Binder design against an Alicyclobacillus sigma factor

The target is an RNA polymerase sigma-70 factor of the ECF subfamily from Alicyclobacillus, possibly one domain of it.

Target sequence: MTGEEVDAGQTAWLQRLIAEHQSRLIHLAASYLGSIQSAEDCVQEVFITAFHRLDPQQPPAAVRTWLTTCTVNRARSMLRARRVRRWVLMDGEGLSRHAPGRPDHYAALDESGVLAQVMQLPVKYREVLVMRYYHDMSVEETAAVLGVSSNTVKTRLRRAKERLRQALEQMDREG

Starting binder: SDENDKLAMLFLIVMAVRRDFDKKLDENLDEIAERLYRIFVKEYGPPSETEEEFVERFKRIVERVRAD

Co-folded model of the target and the binder:
């Protein structure tokens, strides 16, 4: 068995993995990072890691969980790096007094501000809403991916819904 | 596009949660979901999902939000 034959088999396997999972992982990463470009960068690194570390013999459910967990961990890491980078840039750019916060792009796309409300939730609440309701993950799957108890996931879901409700009611009063 | 799909994801979550707290929208879920699709497409453009898929996803989210 030559290195070229092994490389071709691994490349075909990786291509199938991408075709099956890329879209959902990009949407998951975007729920953390806000932009599709950042989410694509995140997911590209996840597949590079999978190519080197993921055992092709793993059952499909284990592959799905591994990819999801890796995406979450990388997206969180990228958020931490973004905050450090933003801190440094604001000190050097003289924009520290202004808190531009979200890109104006989101404000222009959502006249009511409704979609921005989800993106303004703390990450621990936003991620459980997205995993549970958009990605159809069970409480147990969500807990496993996040490394917390099922009870913690349930509590975060309740609090996330309440925070979102309060934000939406505030918008209605101001409108 | 992936951008429209991201926006649809956020939109569906928000609308399902809002509906759950309002409770007045239990009566015609298909009609409401179809109206939400038209609102979404007018505001942002079509997502990758068909209208039928969008409607079914909204209904599933509504049920999960209610159960949680």
């Amino acid at each position: 068995m030559t290195g070229e034959e092994v490389d071709a088999g691994q490349t075909a396997w990786l291509q199938r993995l991408i075709a099956e999972h890329q879209s959902r992982l990009i949407h998951l990463a975007a729920s953390y990072l806000g932009s599709i470009q950042s989410a694509e960068d995140c997911v590209q690194e996840v597949f590079i890691t999978a190519f080197h570390r993921l055992d092709p013999q793993q059952p499909p459910a284990a592959v799905r969980t591994w990819l999801t967990t890796c995406t979450v961990n990388r997206a969180r890491s990228m958020l931490r790096a973004r905050r450090v980078r933003r801190w440094v840039l604001m000190d050097g750019e003289g924009l520290s007094r202004h808190a531009p916060g979200r890109p104006d792009h989101y404000a222009a796309l959502d006249e009511s501000g409704v979609l921005a409300q989800v993106m303004q939730l703390p990450v621990k609440y936003r991620e459980v809403l997205v995993m549970r309701y958009y990605h159809d993950m069970s409480v147990e799957e969500t807990a496993a991916v996040l490394g917390v108890s099922s009870n913690t996931v349930k509590t975060r879901l309740r609090r996330a819904k309440e925070r979102l409700r309060q934000a939406l009611e505030q918008m209605d009063r101001e409108g | 596009s992936d951008e429209n799909d991201k926006l649809a994801m956020l939109f569906l979550i928000v609308m399902a949660v809002r509906r759950d707290f309002d409770k007045k929208l239990d009566e015609n879920l298909d009609e409401i979901a179809e109206r939400l699709y038209r609102i979404f497409v007018k505001e942002y453009g079509p997502p990758s999902e068909t209208e039928e898929e969008f409607v079914e996803r909204f209904k599933r989210i509504v049920e999960r939000v209610r159960a949680d």

All structures and outcomes here come from computation, so they are plausible predictions that no measurement has checked.

1. With asparagine in place of Glu43 and glutamate in place of Arg64, predicted affinity fell sharply from that of the starting binder, which remained the reference. The variant could not be placed on the target with confidence. Glu43 had made no lasting contact, but Arg64 had lain against the target's Tyr133 and Asp136 and hydrogen-bonded to the backbone there. A glutamate may have been repelled by that aspartate.

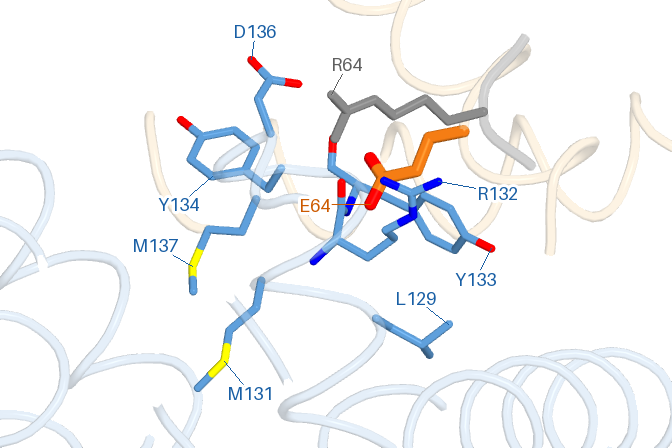
Glutamate in place of the binder's Arg64, overlaid on the earlier pose near the target's Arg132, Tyr133 and Asp136, with the old side chain gray, the new one orange and target residues blue. Throughout, dashed lines are the polar contacts of just the one model drawn; some don't hold up in repeat predictions, and the text doesn't count them.

2. Glycine in place of Ile13 and alanine in place of Asp68 were predicted to be very harmful, and again no reliable pose emerged. Ile13 had covered the target's Leu129 and Val130, while Asp68 had formed a salt bridge with its Arg132 and a hydrogen bond with its Tyr133. Either loss could have mattered, and glycine also tends to destabilize a helix.

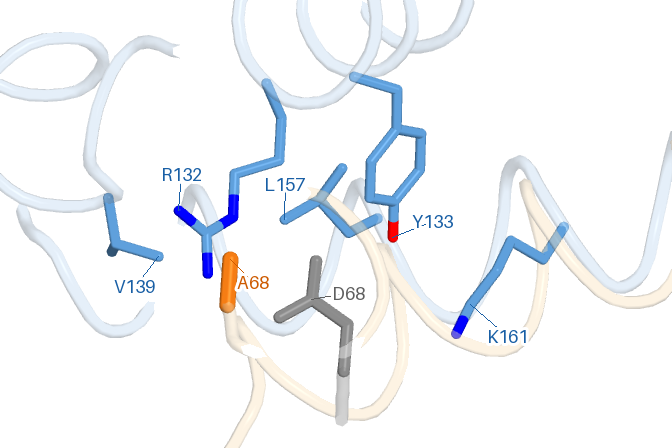
Alanine in place of the binder's Asp68, overlaid on the earlier pose near the target's Arg132 and Tyr133.

3. This step put asparagine in place of Phe21, glutamate in place of Arg57 and lysine in place of Arg64. The predicted effect was strongly negative. Asn21 still met the target's Arg165 but not its Lys161, and Glu57 lost the hydrogen bond to the backbone of the target's Tyr134. Lys64 gained a salt bridge to the target's Asp136, but the binder shifted and its N-terminal end lost contacts.

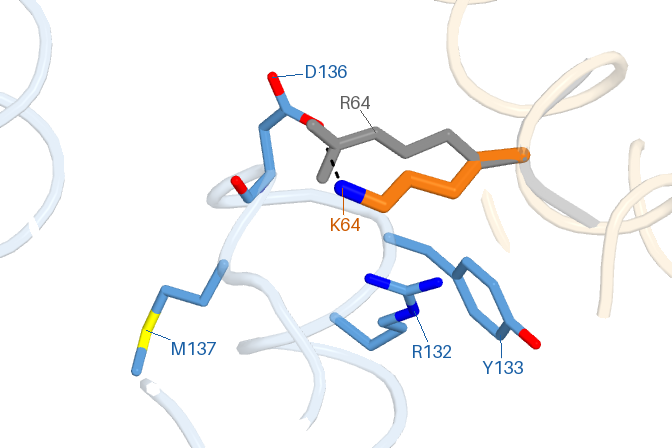
Lysine in place of the binder's Arg64 near the target's Arg132, Tyr133 and Asp136, with the old binder overlaid on the new pose.

4. Phenylalanine in place of Asp2, with lysine in place of Arg64, lowered predicted affinity. Phe2 lay against the target's Ala30 and Ile36, and Lys64 again paired with its Asp136 but gave up the backbone hydrogen bonds. The binder moved, and its Glu3, Asp5 and Lys6 each lost a contact, which may have outweighed the gains.

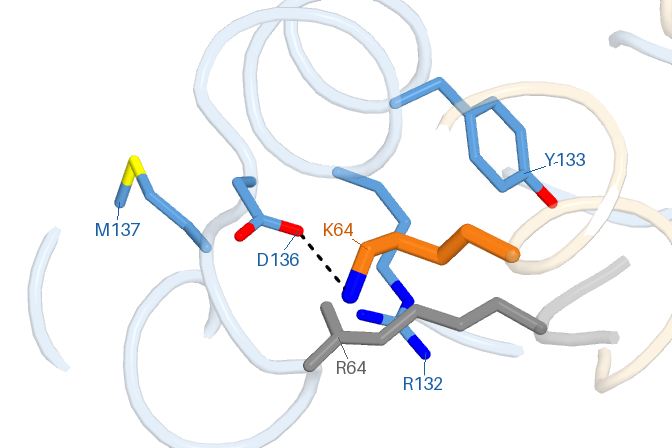
Lysine in place of the binder's Arg64 beside the target's Arg132, Tyr133, Asp136 and Met137.

5. Histidine in place of Phe11 and alanine in place of Val65 brought a large fall in predicted affinity. His11 still touched the target's Leu115, and Ala65 kept the contacts with its Tyr133 and Lys161. Both swaps reduced hydrophobic bulk, but the contacts did not account for so large a loss.

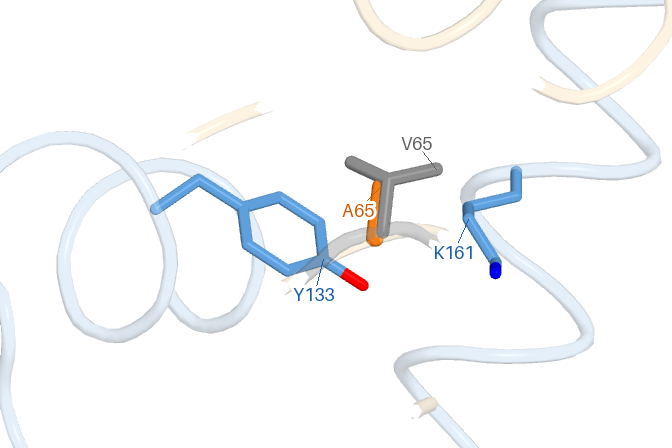
Alanine in place of the binder's Val65 beside the target's Tyr133 and Lys161.

6. Asparagine in place of Asp2 and glutamine in place of Lys6 were predicted to be harmless, and the reference stood. Asn2 removed a negative charge from near the target's Glu40 but also left its Ile36. Gln6 kept the target's Ala30 and reached its Tyr106, while losing Ile36 and a hydrogen bond to the backbone of Gly34. Gains and losses may have cancelled.

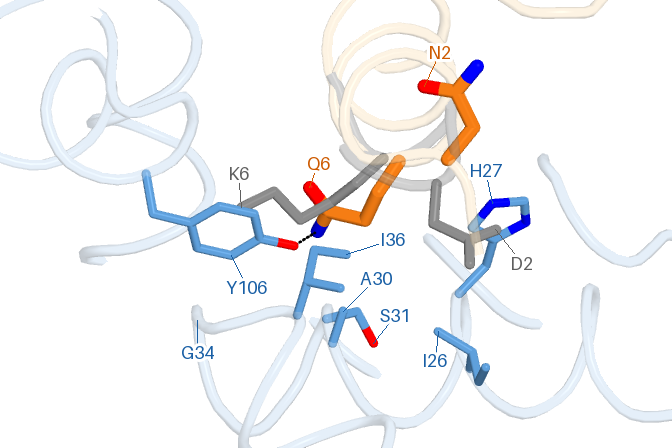
Asparagine and glutamine in place of the binder's Asp2 and Lys6, near the target's His27, Ala30, Ile36 and Tyr106.

7. With leucine in place of Asp2 and lysine in place of Glu43, predicted affinity rose, and this design became the reference. Leu2 removed the like charge near the target's Glu40 and, unlike asparagine, stayed against its hydrophobic Ile36. Lys43 had no persistent partner, though the neighboring binder residue Tyr44 gained a hydrogen bond to the target's Asp110. Leucine offered the more direct explanation, but neither swap was tested alone.

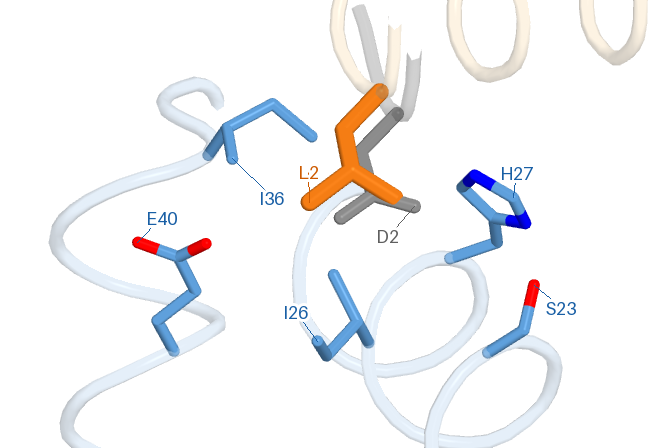
Leucine in place of the binder's Asp2 near the target's His27, Ile36 and Glu40.

8. The predicted effect of alanine in place of Val14, isoleucine in place of Val17 and histidine in place of Arg64 was negative. Ala14 lost the target's Leu164 and Leu168, Ile17 added its Leu129, and His64 held its Asp136 by a hydrogen bond without the former salt bridge. The binder settled differently, meeting the target's Glu111 while Lys6 and Leu7 of the binder lost contacts.

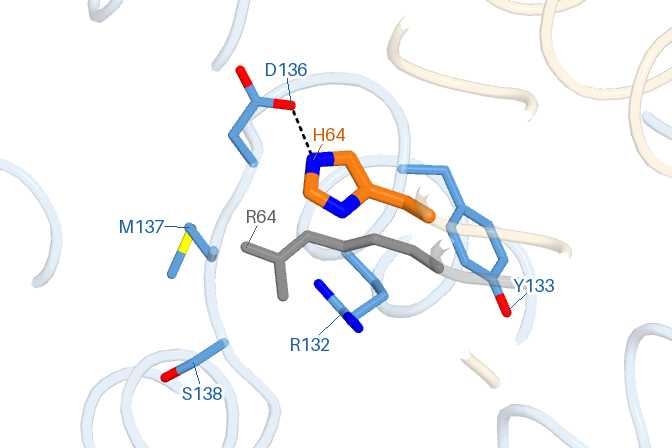
Histidine in place of the binder's Arg64 near the target's Arg132, Tyr133 and Asp136.

9. Alanine in place of Val14 and histidine in place of Arg64 left predicted affinity about level, and were not carried forward. Ala14 only grazed the hydrophobic patch around the target's Val114 and Leu168, and His64 kept just its Tyr133. The contacts given up therefore seemed dispensable. The comparison also tied the loss in step 8 to Ile17, at least in that combination, perhaps because its extra bulk displaced the helix.

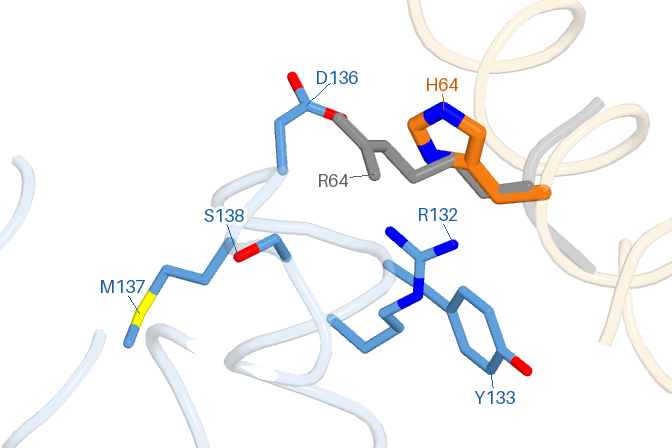
Histidine in place of the binder's Arg64, with the target's Tyr133, Asp136 and Met137.

10. Methionine in place of Lys6, isoleucine in place of Met9 and glutamine in place of Arg57 were predicted to be harmful. Met6 retained only the target's Ala30, losing its Ile36 and the hydrogen bonds to its Gly34 and Tyr106. Ile9 kept the same partners as methionine, whereas Gln57 lost the hydrogen bond to the target's Tyr134 and scarcely reached it. The thinner contact at binder positions 6 and 57 was a plausible cause.

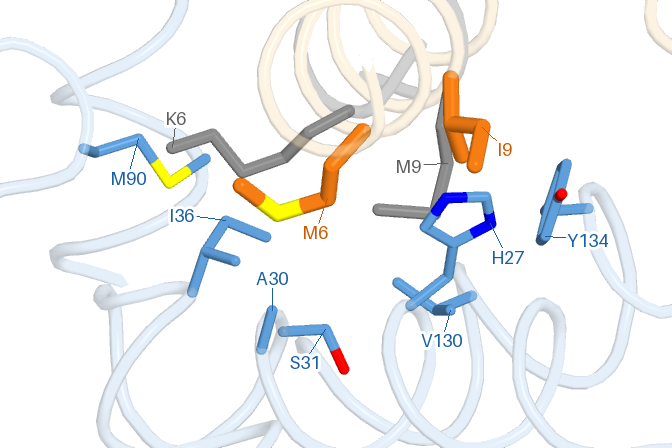
Methionine and isoleucine in place of the binder's Lys6 and Met9, near the target's His27, Ala30, Ile36 and Tyr134.

11. Next came isoleucine in place of Met9, phenylalanine in place of Leu10 and methionine in place of Val17. Predicted affinity fell steeply. Ile9 kept its partners, Phe10 traded the target's Leu115 for its Ser31 and Val130, and Met17 extended to its Tyr133. The binder shifted, and its Leu7, Ile13 and Phe21 each lost a contact, suggesting that the larger side chains crowded an already close fit.

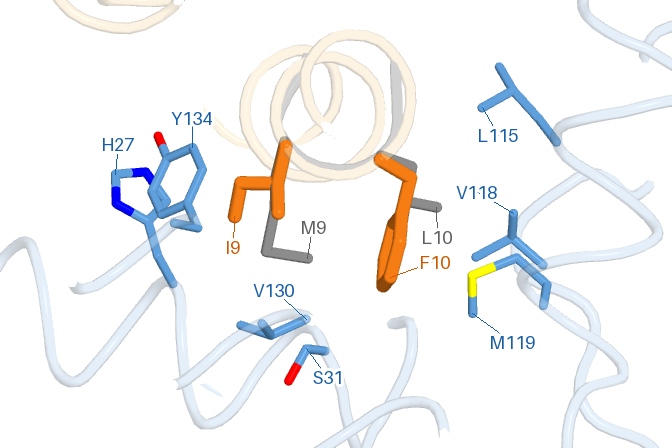
Isoleucine and phenylalanine in place of the binder's Met9 and Leu10 near the target's Leu115, Val118 and Val130, with the old binder overlaid on the new pose.

12. Arginine in place of Asn4, phenylalanine in place of Lys6 and alanine in place of Val14 were together predicted to be helpful, making this the new reference. Phe6 gave up lysine's hydrogen bonds but spread across the target's His27, Ala30, Ser31 and Ile36, a surface apparently suited to a flat ring. The backbone of the binder's Leu2 also bonded to the target's His27, and the binder's Asp20 paired with the target's Lys161. Arg4 had no regular contact and Ala14 only faint ones, so Phe6 was the likeliest contributor, though it was not isolated.

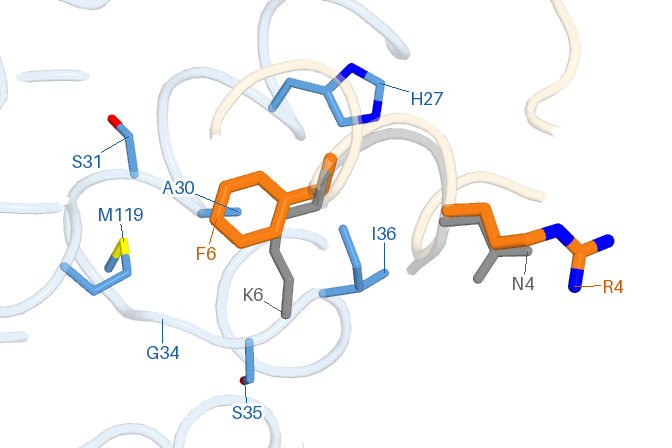
Arginine and phenylalanine in place of the binder's Asn4 and Lys6, near the target's His27, Ala30, Ser31 and Ile36.

13. Arginine in place of Glu3, isoleucine in place of Val17 and valine in place of Arg19 had a neutral predicted effect and were not kept. Arg3 exchanged the target's Ile36 for a hydrogen bond to the backbone of its Ala108, and position 19 stayed off the interface. Ile17 again reached the target's Leu129, while the binder's Asp20 lost its salt bridge. The cost of isoleucine in step 8 thus seemed to depend on the accompanying residues.

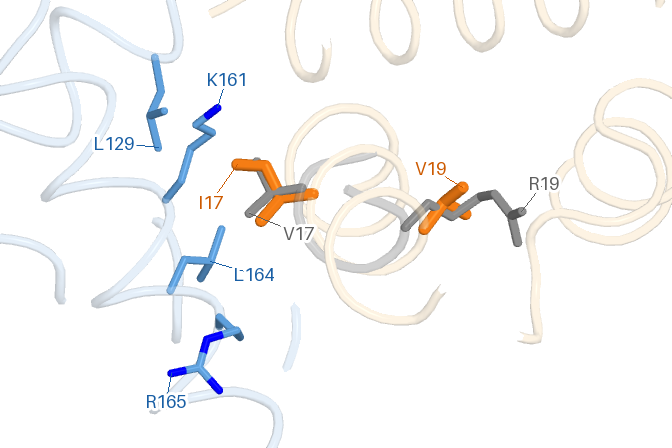
Isoleucine and valine in place of the binder's Val17 and Arg19, near the target's Leu129, Lys161 and Leu164.

14. With glycine in place of Leu2, tyrosine in place of Phe21 and proline in place of Arg57, predicted affinity fell. Gly2 hardly met the target's His27 and Ile36. Tyr21 hydrogen-bonded to the target's Arg165 but left its Lys161 and Glu162, and Pro57 no longer held its Tyr134. Each swap removed packing, and proline may also have strained the binder's third helix.

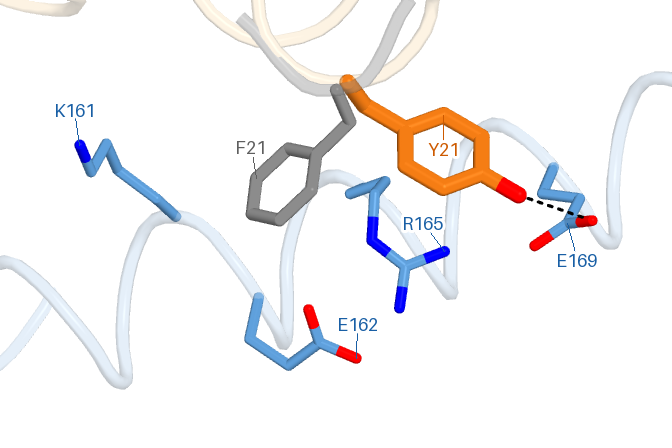
Tyrosine in place of the binder's Phe21 near the target's Lys161, Glu162 and Arg165.

15. Glycine in place of Asp26, aspartate in place of Glu49 and histidine in place of Arg64 made little difference to predicted affinity, so the reference stayed. The first two lay in binder loops without lasting target contact. His64 rested on the target's Arg132 and Tyr133 with no salt bridge to its Asp136, suggesting again that this charge pair was not essential.

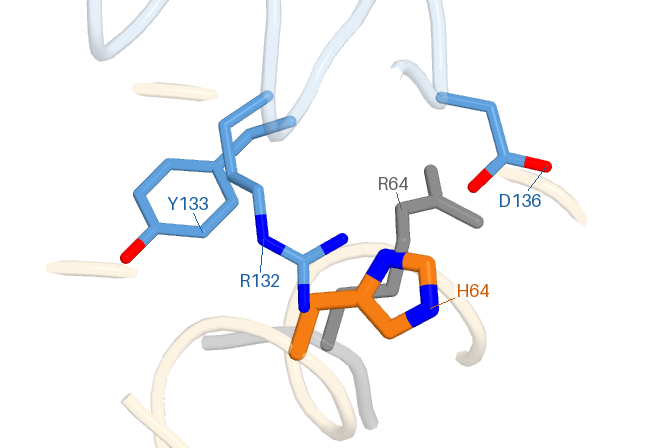
Histidine in place of the binder's Arg64 beside the target's Arg132, Tyr133 and Asp136.

16. Asparagine in place of Ala14 and glycine in place of Tyr44 had a strongly negative predicted effect. Asn14 hydrogen-bonded to the backbone of the target's Val114, but brought a polar group into a patch where valine and alanine had been accepted. Gly44 lost the contact with the target's Leu115, and removing the ring may have loosened the binder's own fold. Either could have caused the loss.

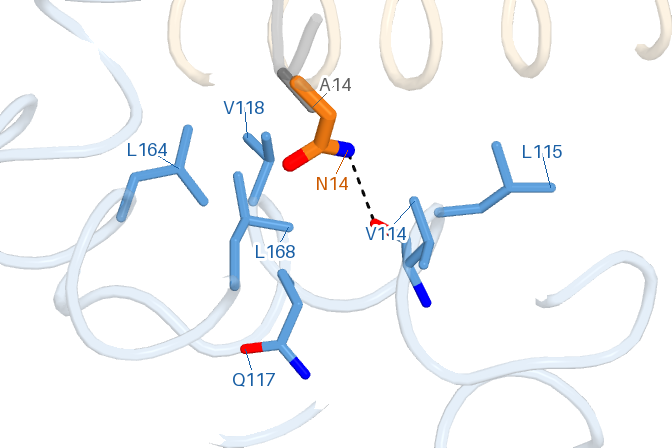
Asparagine in place of the binder's Ala14 among the target's Val114, Val118, Leu164 and Leu168.

17. Lysine in place of Glu3, arginine in place of Met9 and phenylalanine in place of Arg18 were predicted to be harmful. Lys3 stayed on the target's Ile36, while Arg9 left its Val130 and bonded to the backbone of its Tyr134. Phe18 added packing against the target's Leu109 and Glu169 but forfeited the salt bridge to its Asp172. The binder's Leu10 also lost the target's Val118 and Met119, possibly because the charged side chain next door disturbed that hydrophobic contact.

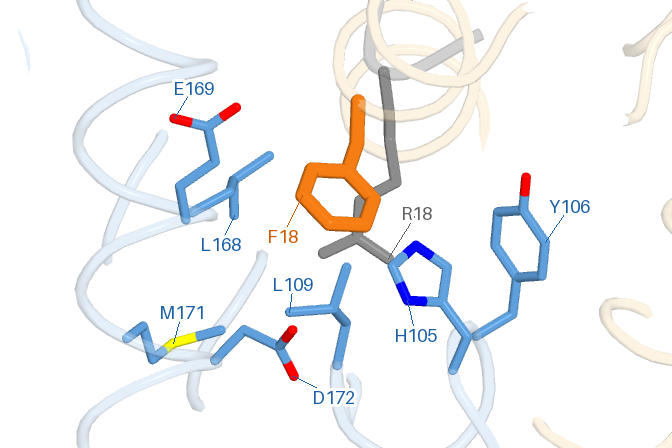
Phenylalanine in place of the binder's Arg18 near the target's Leu109, Leu168 and Asp172.

The best design came from step 12, with a confidently modelled interface and higher predicted affinity than the start. It carried leucine in place of Asp2, arginine in place of Asn4, phenylalanine in place of Lys6, alanine in place of Val14 and lysine in place of Glu43.

Final binder: SLERDFLAMLFLIAMAVRRDFDKKLDENLDEIAERLYRIFVKKYGPPSETEEEFVERFKRIVERVRAD

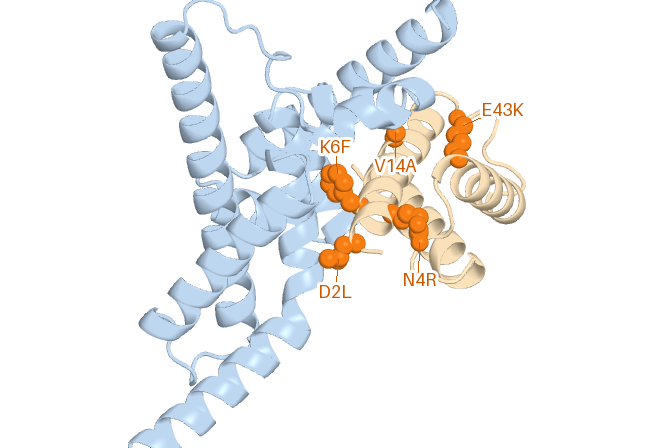
The final complex, with the target pale blue, the binder pale orange and side chains that differ from the start as orange spheres.

Because swaps were made in groups, the preferences at single positions are inferences. The predictions favor a hydrophobic face along the binder's first helix, beginning with leucine at position 2 and phenylalanine at 6 against the target's His27, Ala30 and Ile36. They favor keeping the binder's Leu7, Leu10, Phe11 and Tyr44 around the target's Leu115, and Met9 and Ile13 by its Val130. Binder positions 14 and 17 suit small nonpolar side chains, followed by Arg18 for the target's Asp172 and Phe21 against its Lys161 and Arg165.

At the binder's C-terminal end, the predictions favor Arg57 on the target's Tyr134, Ile61 and Val65 on its Tyr133, and an acidic residue at 68 facing its Arg132. Binder position 64 accepted arginine or histidine, while lysine and glutamate appeared only in poorer designs. The predictions argue against glycine at binder positions that pack on the target, polar or charged groups at 9, 11 and 14, and added bulk at 10 and 17 together. New hydrogen bonds or salt bridges repeatedly failed to raise predicted affinity when packing was lost alongside them.